# A minibinder against bacterial NAD kinase

The target was bacterial NAD kinase, the enzyme that phosphorylates NAD to make NADP. The binding site combined hydrophobic and charged residues on β-strands and their neighbouring loops.

Target sequence: MTTAPGSQRRVAVLTHMGRPTAIDAATRLIQGLHASGVTSLLPAGDEQCLPRPLADTVEPLGSPTDASPEIELMVVLGGDGSILRGTEWVLQADLPLLGVNLGHVGFLAEAESSEIDSIVTRIVDRSYAVEQRSTIEVTLRDCDSGDVVWSSYAVNEVSVEKAARERMVEVLVEVDGRPLSRWACDGVLMATPTGSTAYAFSAGGPVIWPNVDALLVVPLSAHALFSRPLVLGPTSRVVMQLIDRSQTEGVVWCDGRRSAELRAGLQIEVQQGSHRLLLARLSEAPFTDRLVNKFGLRVEGWRGQAEDRASEEDRETIRGREARLDDDEHGDGDRSDDQREGAARRRPDGVPDVADTGLR

Starting binder, 87 residues: DDDDDDVVVVVIPYPFNGNTVVFVFYIYGVSPDDFEELGNFIVRDDDELKSLADLVKDALPDYDVKVEKRPYKGLIEADFYIRRKRR

Here is the predicted structure of the unmutated complex.
């Protein structure tokens, strides 16, 4: 909590004002805060979407590149993409962010827009906890001069991707000051645990619980059999260079929002960030529930199947299905001892065809 | 052979500079006839190369492992290849 003593309480509200549901949610939130003596700050121009006289009660929120905002909290109405946009104001300022879902399942959103009145009460009473999430610090350095030419952060991931061409890139990967490998791929992702459920998941990386301190490295669309994910400790530093065999250029993307060109003679340096994302939490919903909701995971055969069956009233089907869902898809009795790991159709005991988990 | 249709997931924890790097490989469709590229690795010397090769061989008992090395800036760059062993 960083507002000066005796100052007016101020909360930033960020949303995409092009949608009626977002305008309605924002209007209700701002009305409730105003009635309780809390001033809302909005990006310039967003007040035009509010009814008068409410629009006259709000103050402008400067751009993310301006001085740190004088707010106690940012409320983002939207999904994880909108939340990632909001981090541009709050991360360097060590300010908390509360995500409010407008109907899309996300991993960073804490509450649903149907709960706006309750959310207002919680903000006014400061009745919320703060959960910290690790971030990535990104530096683009000129190898010859040693000068930093660009820097940024990522909450989910940093990607190094080729220009939109069919050619593979070769990436020299160093970990903790030593060359490790040369990869031929379309690019490389480096993700936080938070980001393990975003782009990295689509690229075939494992899900990492947010309380596990790790750095995930995933090559994109590699032809070789060798590597997919690397999991590294929290103090590891990763350095990558494009090997210029064909004057190939790449792009560095942070959270799909901030980017820079990566060309021969530059290297990208990635490590755990010095700032952690501060997420305001209103409940203690387990991460597992968010995973099931986000990816629409089938709940048969596991804990989720138990819930479905409780609603369907027939437990006998479960035992029959599991016997039939042995991952031996063909009755080929001449199989080697090299059985699929885990269980059938992609339970942990049977998550065998793992290059693509079937999500997305 | 139908055994060749299965995906083999190989996890190799490798000591690296005082830490551990975990390599994860998804191996599918490797024949007994031709070597296919497993991966590229850079190690400090012949002792580290032998240690890595032993780890790979131990993790892949059903495969022949071939290593082609070359100098790299005072280090060793090695390409690893595998093929399925004949029974």
């Amino acid at each position: 909590m960083t507002t000066a003593p005796g100052s007016q309480r101020r909360v930033a509200v960020l949303t995409h004002m092009g949608r009626p549901t977002a305008i309605d949610a924002a209007t209700r939130l701002i009305q409730g805060l105003h009635a309780s003596g809390v001033t809302s700050l909005l990006p310039a121009g967003d007040e035009q979407c509010l009814p008068r006289p409410l629009a006259d009660t709000v103050e402008p929120l400067g751009s993310p590149t301006d001085a740190s905002p004088e707010i106690e909290l940012m409320v983002v109405l939207g999904g994880d993409g909108s939340i990632l946009r909001g981090t541009e104001w709050v991360l360097q300022a060590d300010l908390p962010l509360l995500g409010v879902n407008l109907g899309h399942v996300g991993f960073l959103a804490e509450a649903e827009s149907s709960e706006i009145d309750s959310i207002v009460t919680r903000i006014v009473d400061r009745s919320y906890a703060v959960e910290q999430r690790s971030t990535i610090e990104v530096t683009l350095r000129d190898c010859d001069s040693g000068d930093v030419v660009w820097s940024s952060y990522a909450v989910n991931e940093v990607s190094v991707e080729k220009a939109a061409r069919e050619r593979m890139v070769e990436v020299l990967v160093e970990v903790d000051g030593r060359p490790l490998s040369r990869w031929a791929c379309d690019g490389v992702l480096m993700a936080t645990p938070t980001g393990s459920t975003a782009y990295a998941f689509s690229a075939g990386g494992p899900v990492i619980w947010p309380n596990v301190d790790a750095l995930l490295v995933v090559p994109l669309s590699a032809h070789a059999l060798f590597s997919r994910p690397l999991v590294l400790g929290p103090t590891s530093r990763v350095v990558m260079q494009l090997i210029d065999r064909s004057q190939t250029e790449g792009v560095v993307w942070c959270d799909g929002r901030r980017s820079a060109e990566l060309r021969a003679g530059l290297q990208i340096e990635v490590q755990q960030g010095s700032h952690r994302l501060l997420l305001a939490r209103l409940s203690e919903a387990p991460f597992t529930d968010r995973l099931v909701n986000k990816f629409g995971l089938r709940v048969e055969g596991w804990r989720g199947q138990a819930e479905d069956r409780a609603s369907e009233e027939d437990r006998e089907t479960i035992r029959g299905r599991e016997a039939r869902l042995d991952d031996d898809e063909h009755g080929d009795g001449d199989r080697s001892d090299d059985q699929r790991e885990g269980a059938a159709r992609r339970r942990p005991d049977g998550v065998p065809d793992v290059a693509d988990t079937g999500l997305r | 052979d139908d055994d060749d249709d299965d995906v083999v997931v190989v996890v190799i924890p490798y000591p690296f500079n005082g830490n551990t790097v975990v390599f994860v490989f998804y191996i599918y469709g490797v024949s007994p006839d031709d070597f296919e590229e497993l991966g590229n690795f850079i190690v400090r010397d012949d002792d580290e190369l032998k240690s890595l090769a032993d780890l790979v061989k131990d993790a892949l008992p059903d495969y022949d492992v071939k290593v082609e090395k070359r100098p790299y800036k005072g280090l060793i760059e090695a390409d690893f290849y595998i093929r399925r062993k004949r029974r």

All structures and outcomes here were computational predictions, not measurements. Each step applied substitutions to the baseline, the best design up to that point, and was compared with it.

## The patch around target Leu180

In the first step, Phe16Gln was expected to reduce affinity greatly. Phe16, in binder strand 1, had rested against target Val175, Arg178 and Leu180. The variant could not be placed reliably, perhaps because a polar amide was a poor replacement for an aromatic ring on this largely nonpolar surface.

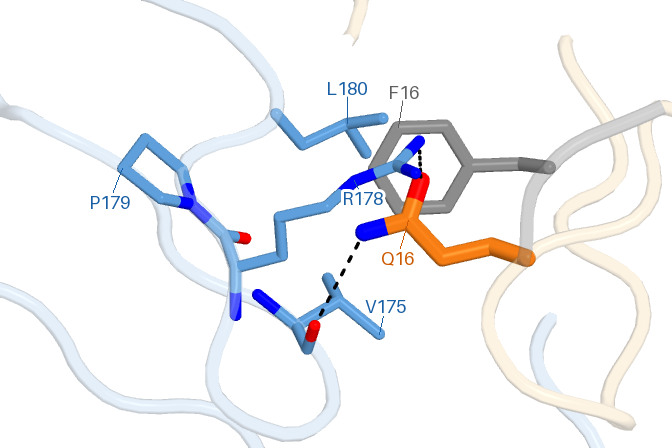
Phe16Gln, with the old side chain in gray, the new one in orange, and target Val175, Arg178, Pro179 and Leu180 in blue. Only one of the repeated predictions is pictured each time, with dashes for its possible hydrogen bonds; the description keeps to bonds found in a majority of the models.

Ile42Gly, in binder strand 3, also ranked far lower. The isoleucine had covered target Pro179 and Leu180 while pairing its backbone with that of Leu180, and no dependable binding arrangement emerged without it. Glycine probably both removed packing and loosened the strand.

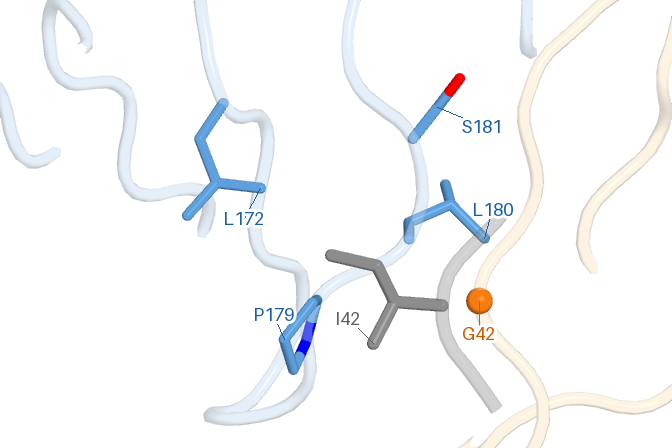
Ile42Gly beside target Leu172, Pro179, Leu180 and Ser181.

The next step combined Asp2Tyr, Val9Arg, Phe23Ala and Arg44Tyr, and ranked far below the baseline. Binder positions 2 and 9 had lacked stable contacts, whereas Phe23 had lain against target Leu180 and Leu230, and Arg44 against the like-charged target Arg178. The variant's placement was uncertain. Losing the phenyl ring was a plausible cause, but was not tested alone.

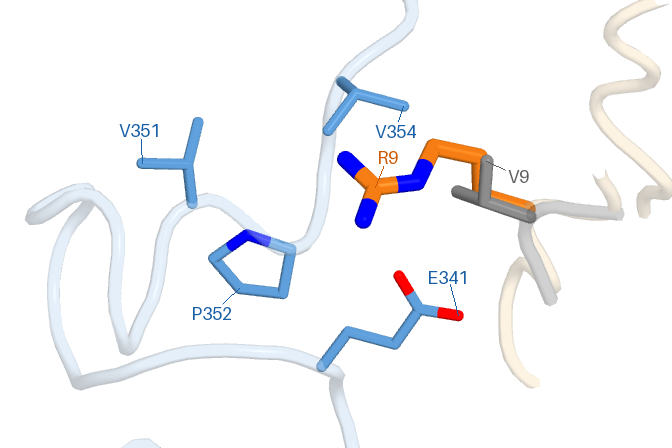
Val9Arg, with the variant overlaid on the earlier pose, near target Glu341, Val351, Pro352 and Val354.

## The rim and the binder's N-terminal loop

Leu75Lys, in binder strand 5, left the ranking essentially unchanged and was not kept. The leucine's contact with target Pro179 disappeared, while the binder moved and its Glu36 met target Leu225. The Pro179 contact therefore seemed dispensable, or at least replaceable.

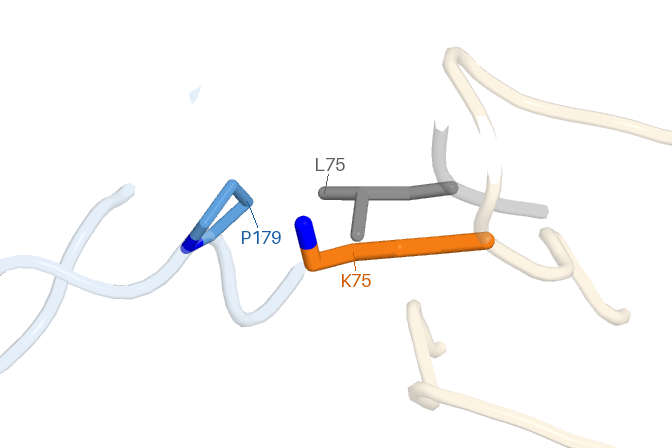
Leu75Lys beside target Pro179.

Val7Leu was expected to enhance affinity greatly, and gave the new baseline. Neither residue at this position in the binder's N-terminal loop held a lasting contact with the target. The binder settled differently, but direct contacts did not explain the gain.

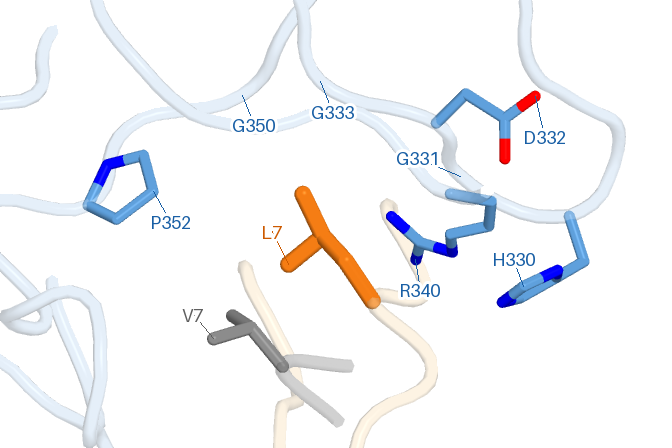
Val7Leu with target residues including His330, Asp332, Arg340 and Pro352.

## The binder's strands against the target

Together, Val22Ile, Arg44Lys, Tyr72His and Glu77Ser ranked far lower. Binder Val22 had packed against target Val231 and shared a backbone hydrogen bond with it, but Ile22 only grazed target Leu230. Lys44 scarcely reached target Arg178, and His72 met target Leu172 where the tyrosine had covered Pro179 and Arg182. Ser77 replaced a salt bridge to target Arg182 with a hydrogen bond. Several of these losses may have contributed, although the shifted binder brought its Phe16 onto target Pro179.

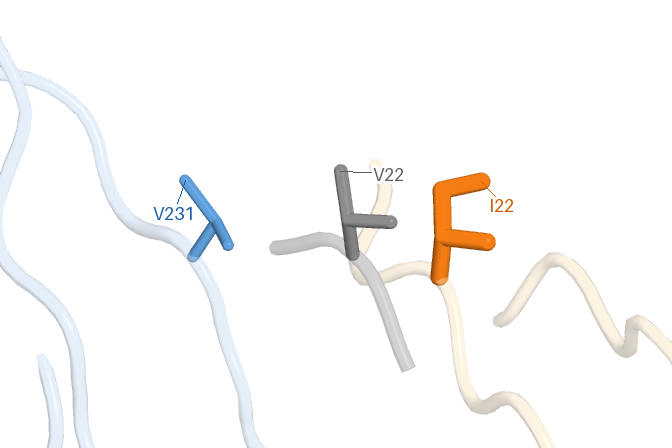
Val22Ile beside target Val231.

A large drop in affinity was expected from Tyr14Trp, in binder strand 1. The tyrosine had only brushed target Arg178, and the tryptophan found no regular partner. So small a loss hardly explained the result, though the bulkier ring may have caused the accompanying change in pose.

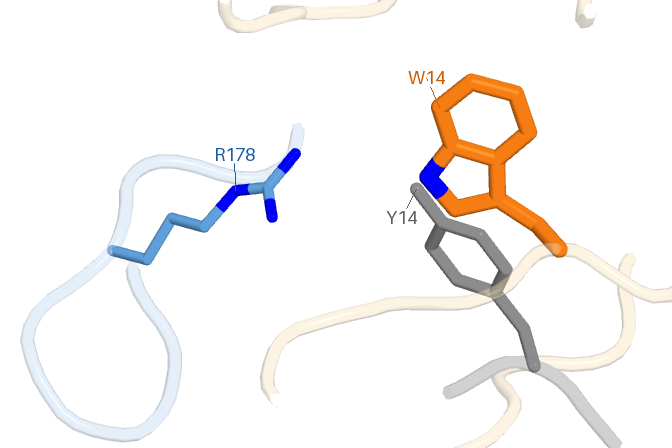
Tyr14Trp near target Arg178.

The variant carrying Asp6His, Leu7Asn, Val9Thr and Val21Met ranked much lower. The first three positions had no persistent target contacts before or after. In strand 2, Met21 retained target Leu232 and added Leu180, and the repositioned binder gained a hydrogen bond from Asn40 to target Ser181. Extra contacts thus did not ensure a higher rank. Removing the recently acquired Leu7 may have outweighed them.

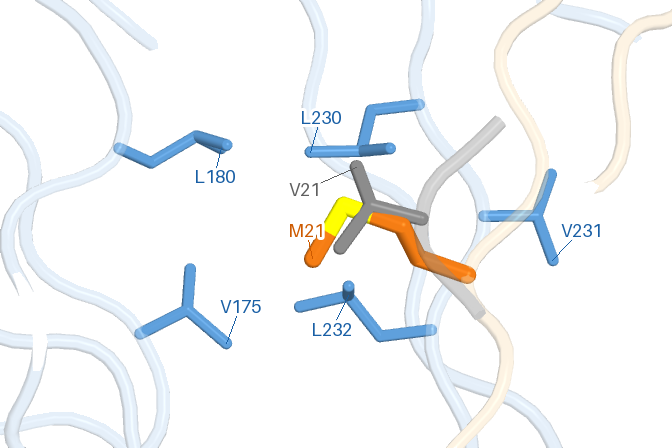
Val21Met among target Val175, Leu180, Leu230, Val231 and Leu232.

Leu7Asp, Phe23Glu, Gly39Ala and Tyr72Phe were jointly expected to reduce affinity sharply. Binder Glu23 still lay against target Leu230, presumably an unfavorable neighbour for a carboxylate, and Asp7 made no stable contact. Ala39 reached target Arg228, while Phe72 exchanged target Pro179 and Arg182 for Leu172. As the binder moved, its Tyr26 lost a hydrogen bond to the backbone of target Gly204 and its packing with Ser227 and Pro229. No single substitution could be blamed.

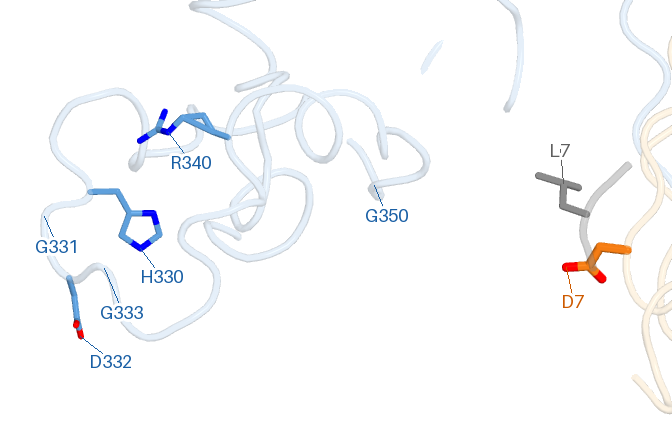
Leu7Asp with target residues including His330, Asp332 and Arg340.

## Around the loop bearing target Phe226

Leu38Val, in binder strand 3, ranked far lower despite being a conservative substitution. Leu38 had formed a backbone hydrogen bond to target Arg228; in the altered pose, Val38 merely skimmed target Phe226. A shorter, β-branched side chain may have changed how the backbone met this loop.

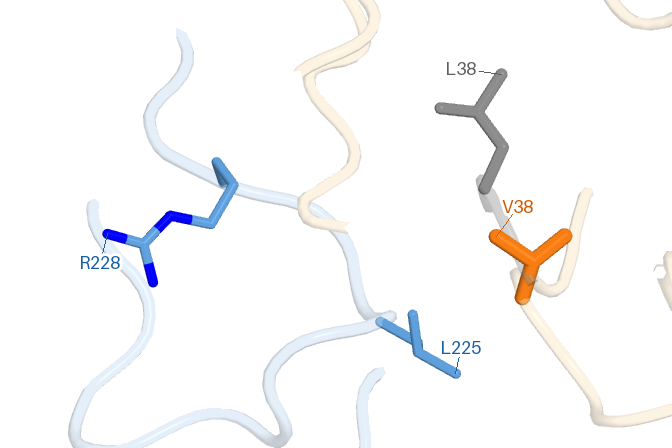
Leu38Val beside target Leu225 and Arg228.

In the same strand, Glu36Tyr ranked higher and joined Leu7 in the baseline. The glutamate had leaned on target Phe226, whereas the tyrosine had no consistent contact once the binder shifted. Removing a charge from beside an aromatic ring might have helped, but the contacts offered no clear explanation.

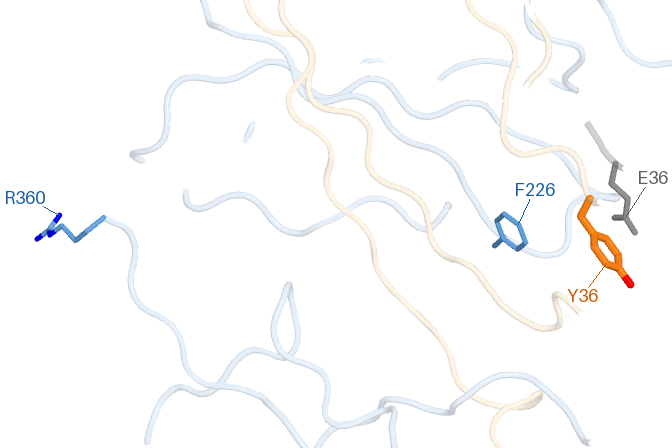
Glu36Tyr with target Phe226 and Arg360.

## The binder's loops and strand 2

Asp6Phe was expected to leave affinity about the same, and the baseline stood. Neither side chain engaged the target steadily, consistent with a loop position tolerant of both charge and aromatic bulk.

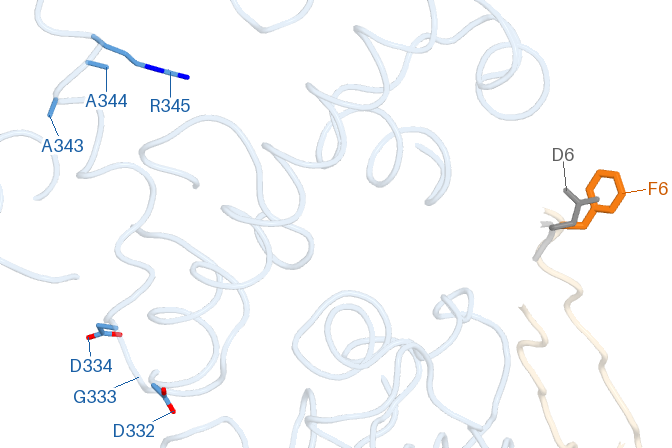
Asp6Phe with target residues including Asp332, Asp334, Ala343 and Arg345.

Gly29Tyr, in the loop after binder strand 2, ranked far lower. Position 29 had no settled target contact in either design, yet the binder moved and its Val22 stopped packing against target Val231. The loop may have needed glycine's small size or backbone freedom.

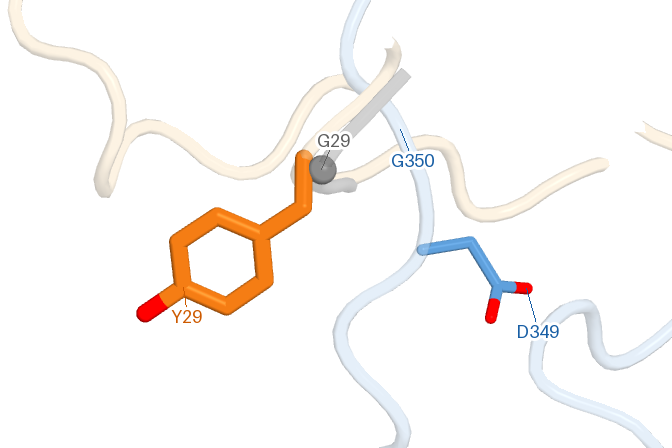
Gly29Tyr, with the old binder overlaid on the new pose, near target Asp349 and Gly350.

A step combining Asp3Phe, Asp4Ile, Asn19Asp and Leu75Glu was expected to reduce affinity greatly. The pose changed, position 3 lost a faint contact with target Arg335, and position 4 remained unengaged. Binder Asn19 had hydrogen-bonded to target Asp176, but Asp19 did not, plausibly because the two carboxylates repelled each other. Glu75 kept only marginal contact with target Pro179. These effects could not be separated.

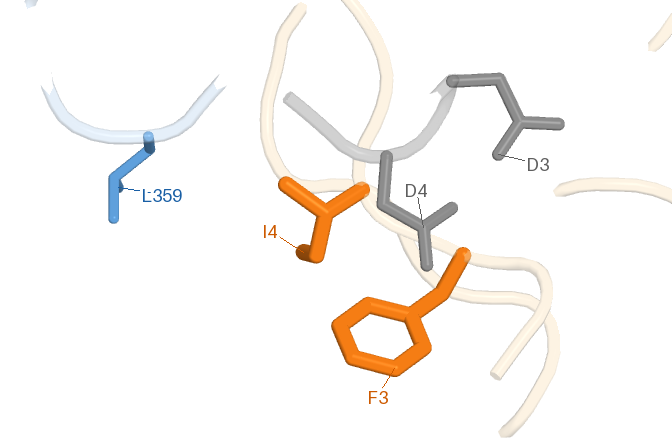
Asp3Phe and Asp4Ile, with the old binder overlaid on the new pose, near target Leu359.

With Val21Ile, Val24Ile, Tyr28Arg and Asp62Asn, the design ranked higher, and all four substitutions were kept. Binder Val21 had packed only against target Leu232, while Ile21 also reached Val175, Leu180 and Leu230. Ile24 preserved the packing and backbone hydrogen bond with target Pro229 and added Pro206. Arg28 lightly touched target Leu225 and Phe226, where the tyrosine had brushed Phe226 and Ala343, and position 62 still lacked a partner. In the adjusted pose, binder Leu38 gained packing with target Phe226, while Val22 lost its packing with target Val231. Fuller hydrophobic coverage by the isoleucines was a likely reason for the gain, though neither was tested alone.

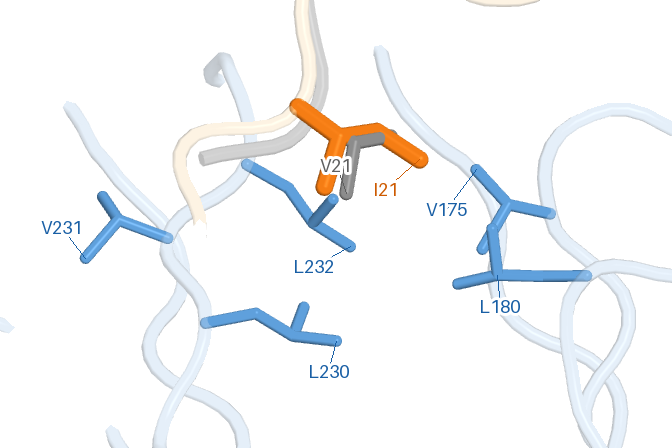
Val21Ile among target Val175, Leu180, Leu230, Val231 and Leu232.

## The whole interface

The best design carried Val7Leu, Val21Ile, Val24Ile, Tyr28Arg, Glu36Tyr and Asp62Asn. It ranked far higher than the start, and its interface was predicted with confidence.

Final binder: DDDDDDLVVVVIPYPFNGNTIVFIFYIRGVSPDDFYELGNFIVRDDDELKSLADLVKDALPNYDVKVEKRPYKGLIEADFYIRRKRR

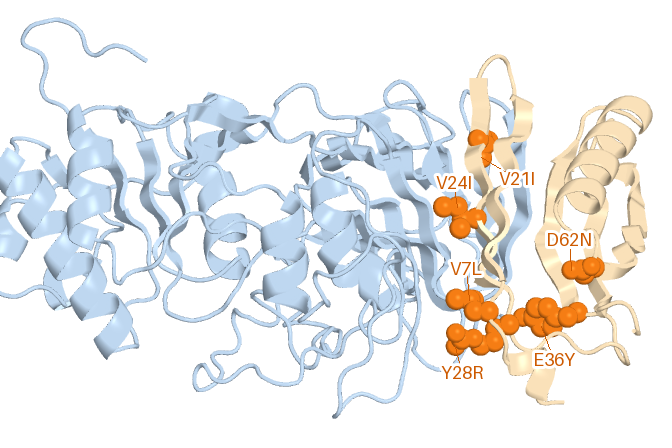
The final complex, with the target in pale blue, the binder in pale orange, and side chains that differ from the start as orange spheres.

The predictions favored large nonpolar side chains at binder positions 16, 21, 23 and 42, covering the patch formed by target Val175, Pro179, Leu180, Leu230 and Leu232. Single substitutions supported this most directly for Phe16 and Ile42. Binder Ile24 extended the coverage to target Pro206 and Pro229, while Tyr36 and Leu38 ended up against target Leu225 and Phe226, respectively.

The favored design also had backbone hydrogen bonds from binder positions 22, 24, 26, 38, 40 and 42. Complementary polar groups bordered the patch: binder Asn19 met target Asp176, and binder Glu48 and Glu77 formed salt bridges with target Arg178 and Arg182.

The predictions argued against polar or very small residues on the hydrophobic patch, valine at binder position 38 and, less certainly, an acid facing target Asp176. They also preferred binder Leu7 to valine, Tyr14 to tryptophan and Gly29 to tyrosine, so positions with little direct contact could not be assumed free to vary.